# A nanobody against a Motilibacter anti-anti-sigma factor

The target was an anti-anti-sigma factor from Motilibacter, possibly a single domain of the protein. The site lay mainly on its β-strands, including the one near the N-terminus, and extended to nearby loops and a helix.

Target sequence: MDLSNWWAEHEPGRTTVAVTGEIDLESGPRLREFLASELTQLHAGLLLLDTGGVTFCDSSGLQAFVATLRRAKLLGIELVLQVEDGSRFARFLELAGVADLFTLEPIRTSG

Starting nanobody: QVQLVESGGGLVQPGGSLRLSCAASGFAISIGSMGWYRQAPGKQRELVARFFRSRTTYYADSVKGRFTISGDNAKNTVYLQMNSLKPEDTAVYYCNANIPKGRGGGEIEKYWGQGTQVTVSS

The two are predicted to dock like this:
Amino acid sequence: MDLSNWWAEHEPGRTTVAVTGEIDLESGPRLREFLASELTQLHAGLLLLDTGGVTFCDSSGLQAFVATLRRAKLLGIELVLQVEDGSRFARFLELAGVADLFTLEPIRTSG
Amino acid sequence: QVQLVESGGGLVQPGGSLRLSCAASGFAISIGSMGWYRQAPGKQRELVARFFRSRTTYYADSVKGRFTISGDNAKNTVYLQMNSLKPEDTAVYYCNANIPKGRGGGEIEKYWGQGTQVTVSS
Repeated sequence: MDLSNWWAEHEPGRTTVAVTGEIDLESGPRLREFLASELTQLHAGLLLLDTGGVTFCDSSGLQAFVATLRRAKLLGIELVLQVEDGSRFARFLELAGVADLFTLEPIRTSG
Repeated sequence: QVQLVESGGGLVQPGGSLRLSCAASGFAISIGSMGWYRQAPGKQRELVARFFRSRTTYYADSVKGRFTISGDNAKNTVYLQMNSLKPEDTAVYYCNANIPKGRGGGEIEKYWGQGTQVTVSS
């Protein structure tokens, strides 16, 4: 079982949050609350979510990302998900039918 | 125990290049974010470049197009390639690591190297 974690880097006009581990029924609500707080503190600009470290995500975890998107839109903040091409997370977004709701930016796999 | 050791600084003429290295120990660079800061005499320390997990990067406007940050997870090392150097780039360059602490709390611990001097002078 991978432990979930996340943290933010604050830069001019943008905040980047790295998300790692399993995002599920237990961790999803906590991630949602963290991201809501980050959006509230961000004046305007961009929230980047680096999901390259996400090892598992189910419907409960997905709800955290979708809820964050809704809040970002309400606040006029752009949300970009950085997703590793070919990952289970990328495939999950496609299968769940929500990939086109997000602005996606690919993460290249290191060779 | 977390340690960051910078190397690669030195004296170079305007238009020259240097490559800074930051060797990390005590943690894997993939678990946090890595950055380069610089501080010129009489100035505040400023963020030069940063990345999360090998892809998310930030560059200060003053270095865009000239500097490139990169990492090598196998060597646990972060690099700053500095091209087309100008006298204004003269500073002590510091490696920074921001490592998440705890579980799902969003808190980080910040670590700094001791710095490496870069002097750009004709």

Residues are numbered sequentially along each chain, without an antibody numbering scheme. All structures and binding effects here were computed, and only experiments could confirm them. Each design was made from, and compared with, the best one so far, called the template.

In the starting model, the binder's S33, R50 and N98 converged on target E9 with hydrogen bonds and a salt bridge. CDR2 lay across the sheet, while CDR3 followed the N-terminal segment, with binder P100 and I108 against target W7.

## CDR2 and the CDR3 backbone

The first design, F52T/G106E, was predicted to be very harmful. Binder F52 had packed on target E9, T16 and A18, whereas G106 had only grazed N5, W6, W7 and F34. The variant had no reliable pose. Threonine may have covered too little of the sheet, or glutamate may have crowded the loop, but the effects could not be separated.

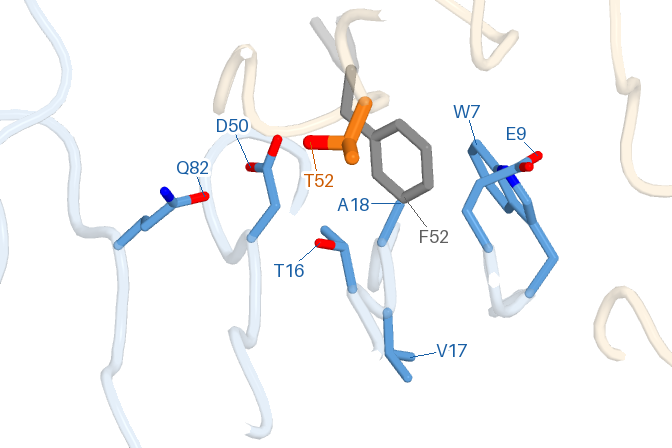
F52T is laid onto the earlier pose near target E9, T16 and A18, with the old side chain gray, the new one orange and target residues blue. Only one of the repeated predictions is pictured each time, with dashes for its possible hydrogen bonds; the text follows the consensus of the predictions, so the two can differ.

R55K was predicted to be harmless but no real gain. Lysine kept arginine's packing on target I107 and added a salt bridge to E84. Binder T56 gained a hydrogen bond to target D50, while binder F52 lost target A18, so the changes may have offset each other. The template kept arginine.

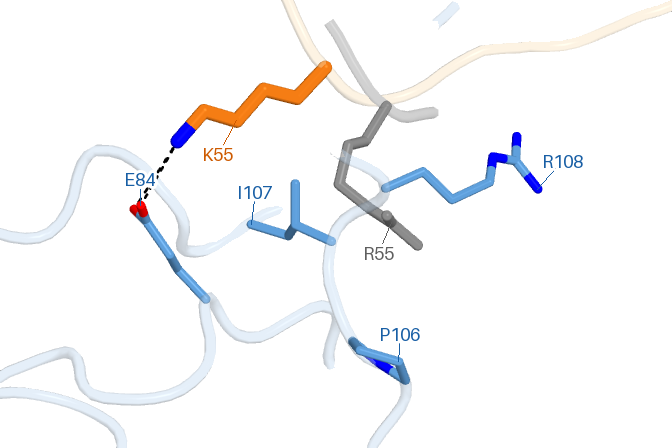
R55K is shown with target E84, P106, I107 and R108.

For T56Y/R103W, the prediction was severe harm. Binder T56 had packed against and hydrogen-bonded to target Q82, and binder R103 had rested on target L3. With these aromatic replacements, no dependable complex emerged. Either ring could have been too bulky for its place.

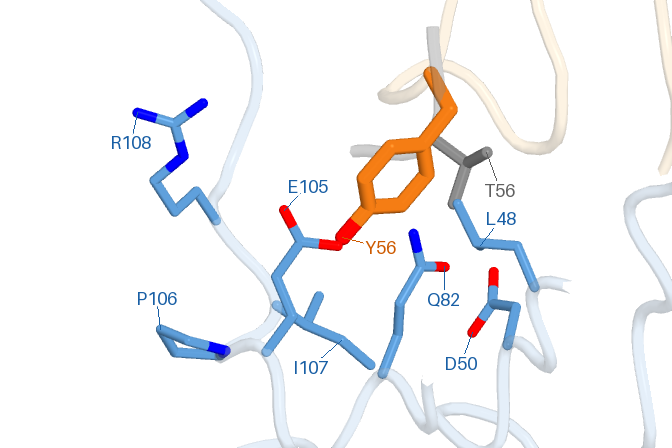
T56Y is shown among target L48, D50, Q82 and I107.

G104K, too, was predicted to be very harmful. This CDR3 glycine had made backbone hydrogen bonds to target N5 and W6, and the lysine variant could not be placed with confidence. Glycine reaches backbone angles that other residues find costly, which may have been what let the loop lie so close.

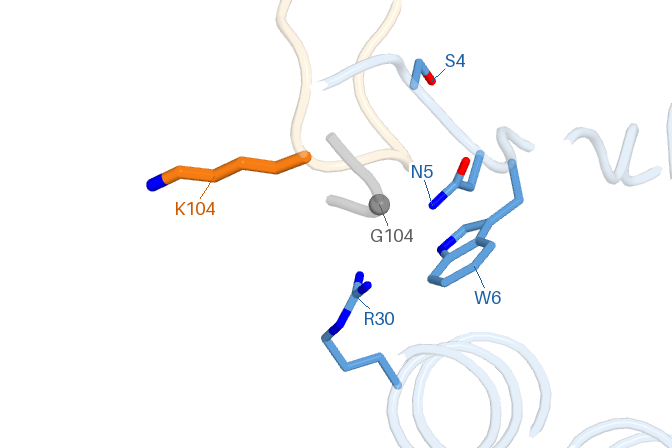
G104K is shown beside target S4, N5, W6 and R30.

The pair R55Y/T57P came out as strongly harmful in the prediction. Binder R55 had packed on target I107, and T57 had only brushed R14; afterwards the pose was uncertain. Tyrosine removed a positive charge and proline removed a backbone NH from a strand, and either could have been responsible.

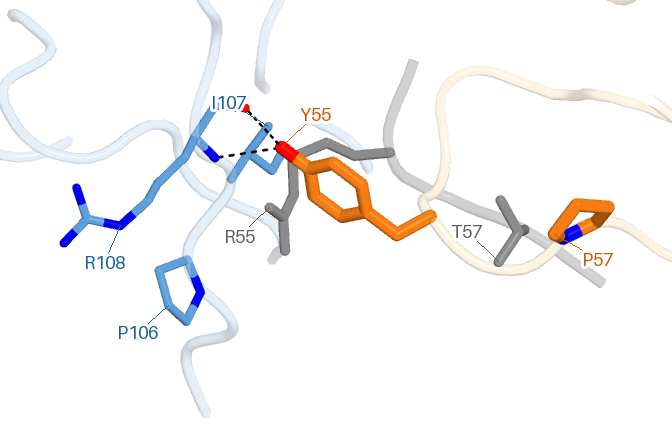
R55Y/T57P is shown with target P106, I107 and R108.

## CDR1 and CDR2 around target W7 and A18

I31L, in CDR1, was predicted to be harmless, with no appreciable change. Both isoleucine and leucine made only glancing contact with target W7, so a swap between similar hydrophobic side chains probably had little to alter. It was not carried forward.

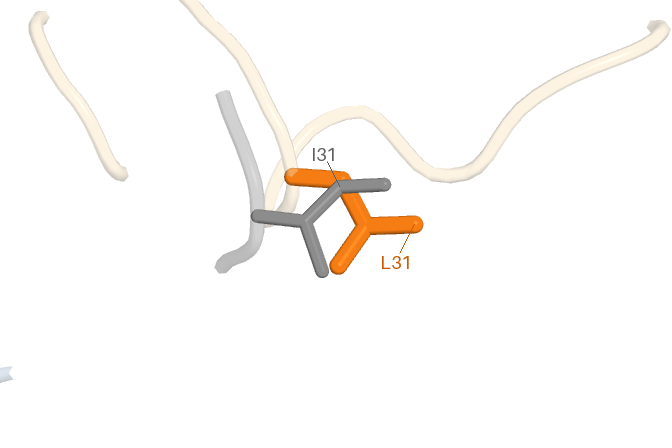
I31L is shown with no target residue near enough to draw.

R53K was predicted to do great harm. Binder R53 had made only marginal contact with target T20, G52 and G53, yet the lysine variant yielded no convincing pose. Those contacts did not explain the result, though it suggested that positive charge alone was insufficient here.

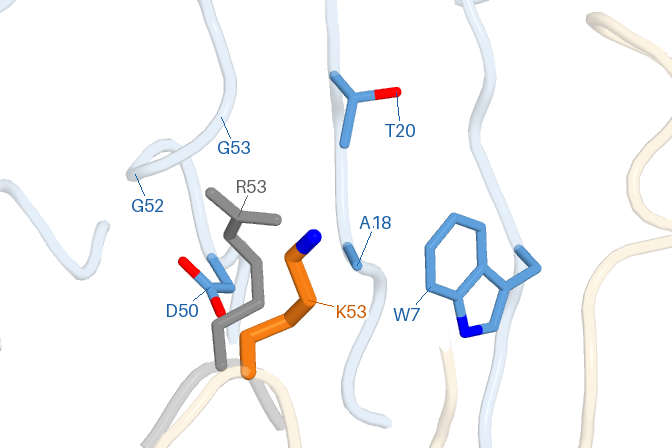
R53K is shown near target A18, T20, D50, G52 and G53.

The mutation F52L was predicted to be helpful. Leucine kept the packing on target E9 and A18, gave up T16, and reached W7 and D50. Its branched hydrophobic side chain may have settled better against the sheet in this pose. This design became the template.

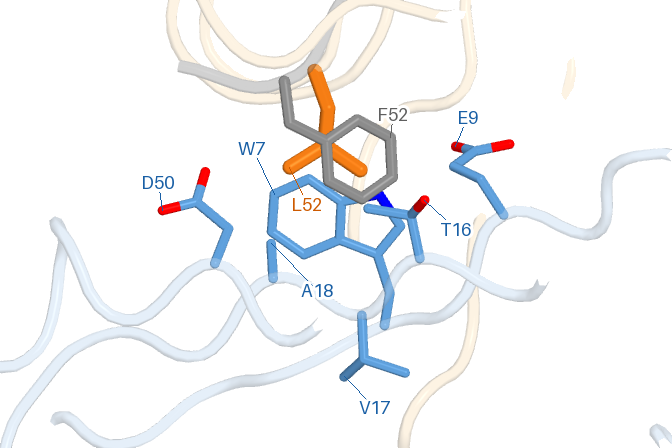
F52L is shown against target W7, E9, T16, A18 and D50.

## The CDR3 tip and the CDR2 flank

G105Y was predicted to be harmful. The glycine had scarcely touched target N5 and W6, and tyrosine now packed on W6 and R30. However, neighboring binder G104 lost its backbone hydrogen bonds to target N5 and W6. The new packing apparently did not repay the disturbance to the loop.

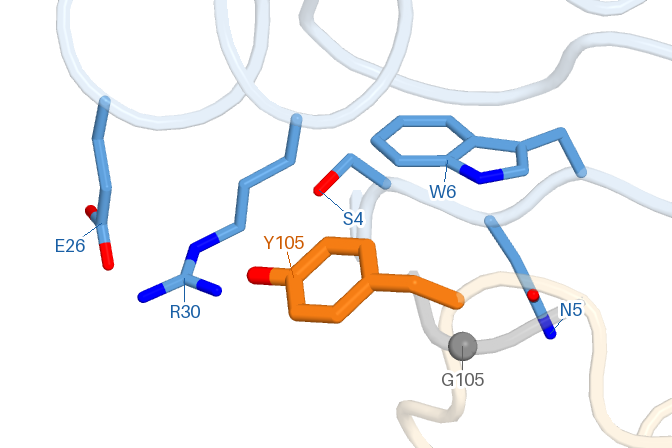
G105Y is shown with target N5, W6, E26 and R30.

Great harm was predicted for Y58R. Binder Y58 had lain against target E11, P12 and R14, and arginine left the complex without a trustworthy pose. A flat ring suits packing against proline, whereas a flexible cation may have covered that surface poorly and been repelled by R14.

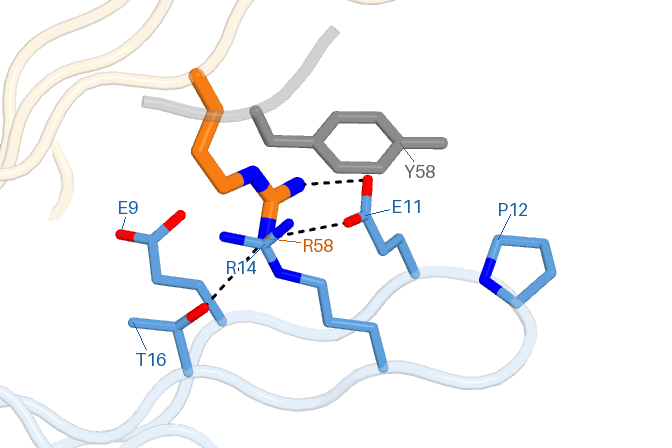
Y58R is shown beside target E11, P12 and R14.

Together, G102P/G105Y were predicted to be helpful. Binder position 102 lost its backbone hydrogen bond to target N5, which proline only grazed, and binder G104 again lost its bonds to N5 and W6. This time, though, binder K101 and Y105 made backbone hydrogen bonds to target N5, and the tyrosine packed on N5, W6 and R30.

Since G105Y alone had been unfavorable, proline plausibly shaped the loop to accommodate the ring. G102P was never tried alone, so its independent value remained unknown. Both mutations joined L52 in the template.

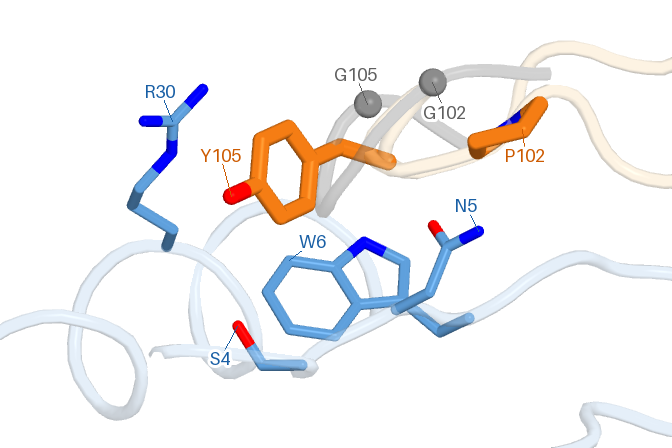
G102P/G105Y is shown along target S4, N5, W6 and R30.

## The sheet face and its margins

The reversion L52F was predicted to be helpful. In this template, binder L52 had packed on target W7, T16, A18 and D50; phenylalanine covered W7, E9, T16 and A18. Target D50 gained packing from binder R53 and a salt bridge from R55, and binder S33 reached target W7. Binder T56 and N98 lost their packing on target Q82 and E9, respectively.

The preference between leucine and phenylalanine had thus reversed, presumably because the altered CDR3 changed how the nanobody sat. Phenylalanine was carried forward.

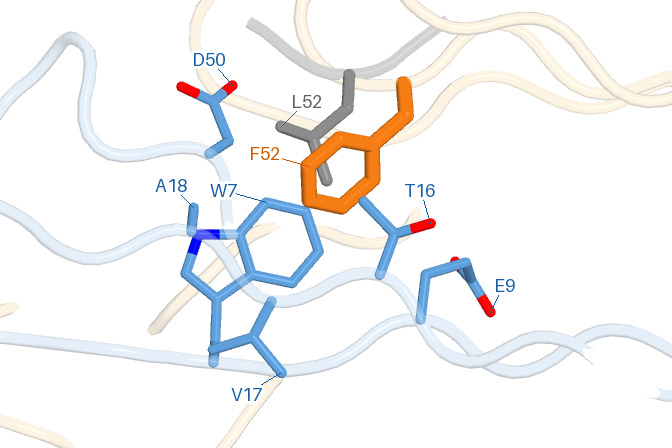
L52F is shown against target W7, E9, T16, A18 and D50.

Adding a hydroxyl with F52Y was predicted to be harmful. Tyrosine hydrogen-bonded to target E11 and still packed on E9 and T16, but left W7 and A18. Binder S33 lost its packing on target W7 and E9, and binder R53 moved from target A18 to T20. The hydroxyl seemed to draw the ring away from the hydrophobic patch, a loss that new contacts from binder L47 and S54 did not offset.

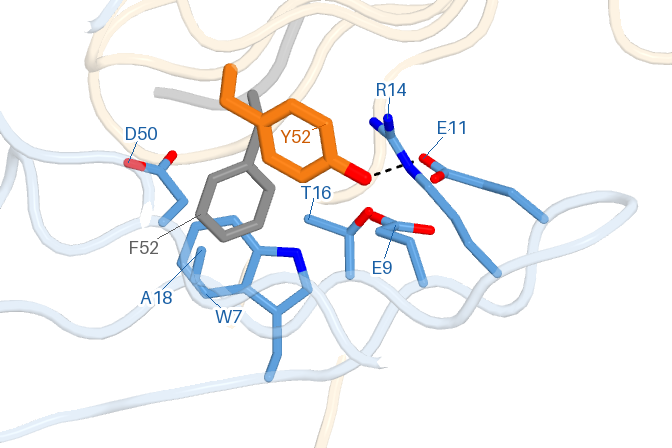
F52Y is shown near target W7, E9, E11, T16 and A18, with the old binder laid onto the new pose.

E109Y was predicted to be harmless and essentially neutral. Neither side chain at this CDR3 position contacted the target steadily, which probably explained the indifference. Binder L47 picked up packing on target E11, but the template stayed unchanged.

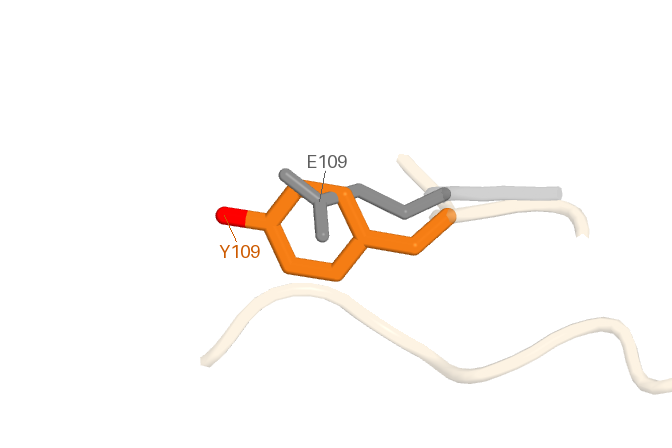
E109Y is shown with no target residue close enough to appear.

The design carrying Y58K met with a prediction of severe harm. Where binder Y58 had packed on target E11, P12 and R14, lysine merely skimmed E11. Binder F52 gained target V17, but binder S33, R50 and R53 lost packing on target W7, E9 and A18, respectively. As with arginine, a positive charge near E11 was evidently no substitute for the ring.

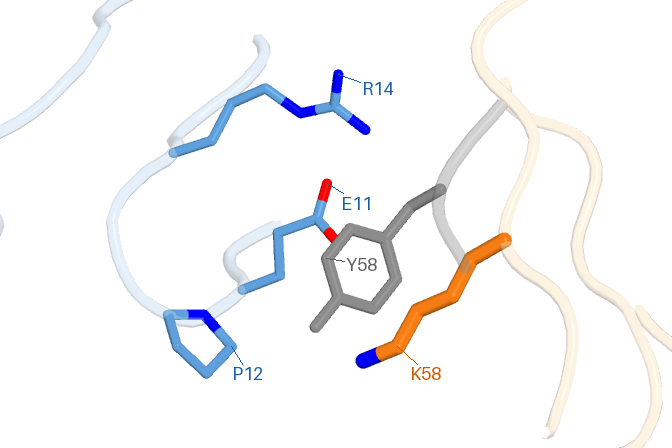
Y58K is shown beside target E11, P12 and R14.

R53V was predicted to be very harmful. By now, binder R53 packed on target W7, A18 and D50 and formed a salt bridge with D50; valine kept only W7. Binder R55 also lost its hold on target D50 and I107, although binder S54 took up contacts there and N98 regained packing on target E9. Taken with R53K, this suggested that arginine's reach and flat guanidinium group both mattered.

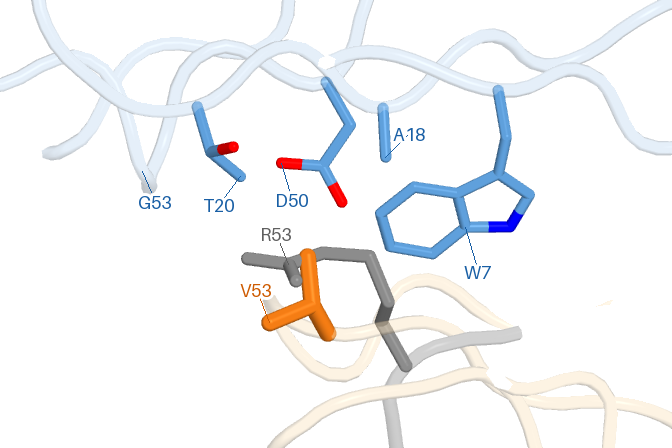
R53V is shown near target W7, A18, T20 and D50.

## The modelled complex and what the target wants

The best design overall was the template produced by L52F. It differed from the start only by G102P/G105Y, and was predicted to bind far better, with a confidently modelled interface.

Final nanobody: QVQLVESGGGLVQPGGSLRLSCAASGFAISIGSMGWYRQAPGKQRELVARFFRSRTTYYADSVKGRFTISGDNAKNTVYLQMNSLKPEDTAVYYCNANIPKPRGYGEIEKYWGQGTQVTVSS

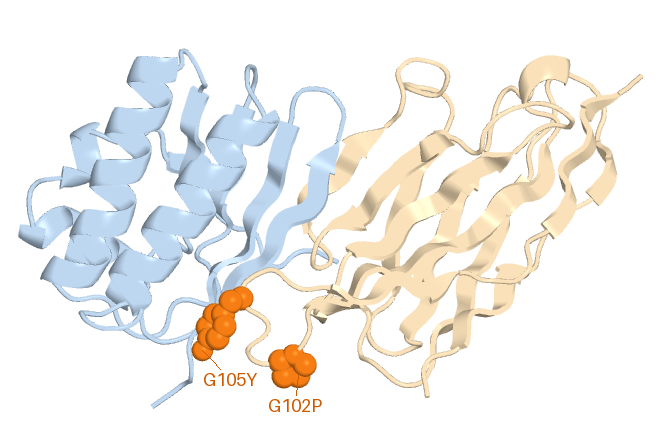
The final complex has the target in pale blue, the binder in pale orange and the side chains that differ from the start as orange spheres.

On the sheet, the predictions favored a hydrophobic side chain at binder position 52 over target W7 and A18: phenylalanine with the final CDR3, leucine with the original. They favored arginine at binder 53, which joined R55 in pairing with target D50, and tyrosine at binder 58 against target E11, P12 and R14. Binder S33, R50 and N98 supplied polar partners for target E9, and P100 and I108 packed on W7, though none of these was mutated.

Along the target's N-terminal strand, the predictions favored a CDR3 that offered backbone hydrogen bonds to N5 and W6. That meant glycine at binder 104, and tyrosine at 105 packing on target W6 and R30 when paired with proline at 102.

The changes to avoid in the binder were tyrosine at 52, lysine or valine at 53, a positive side chain at 58, lysine at 104 and tyrosine at 105 on its own. Binder positions 31 and 109 tolerated the mutations tried, as did 55 with lysine, but none offered a predicted gain.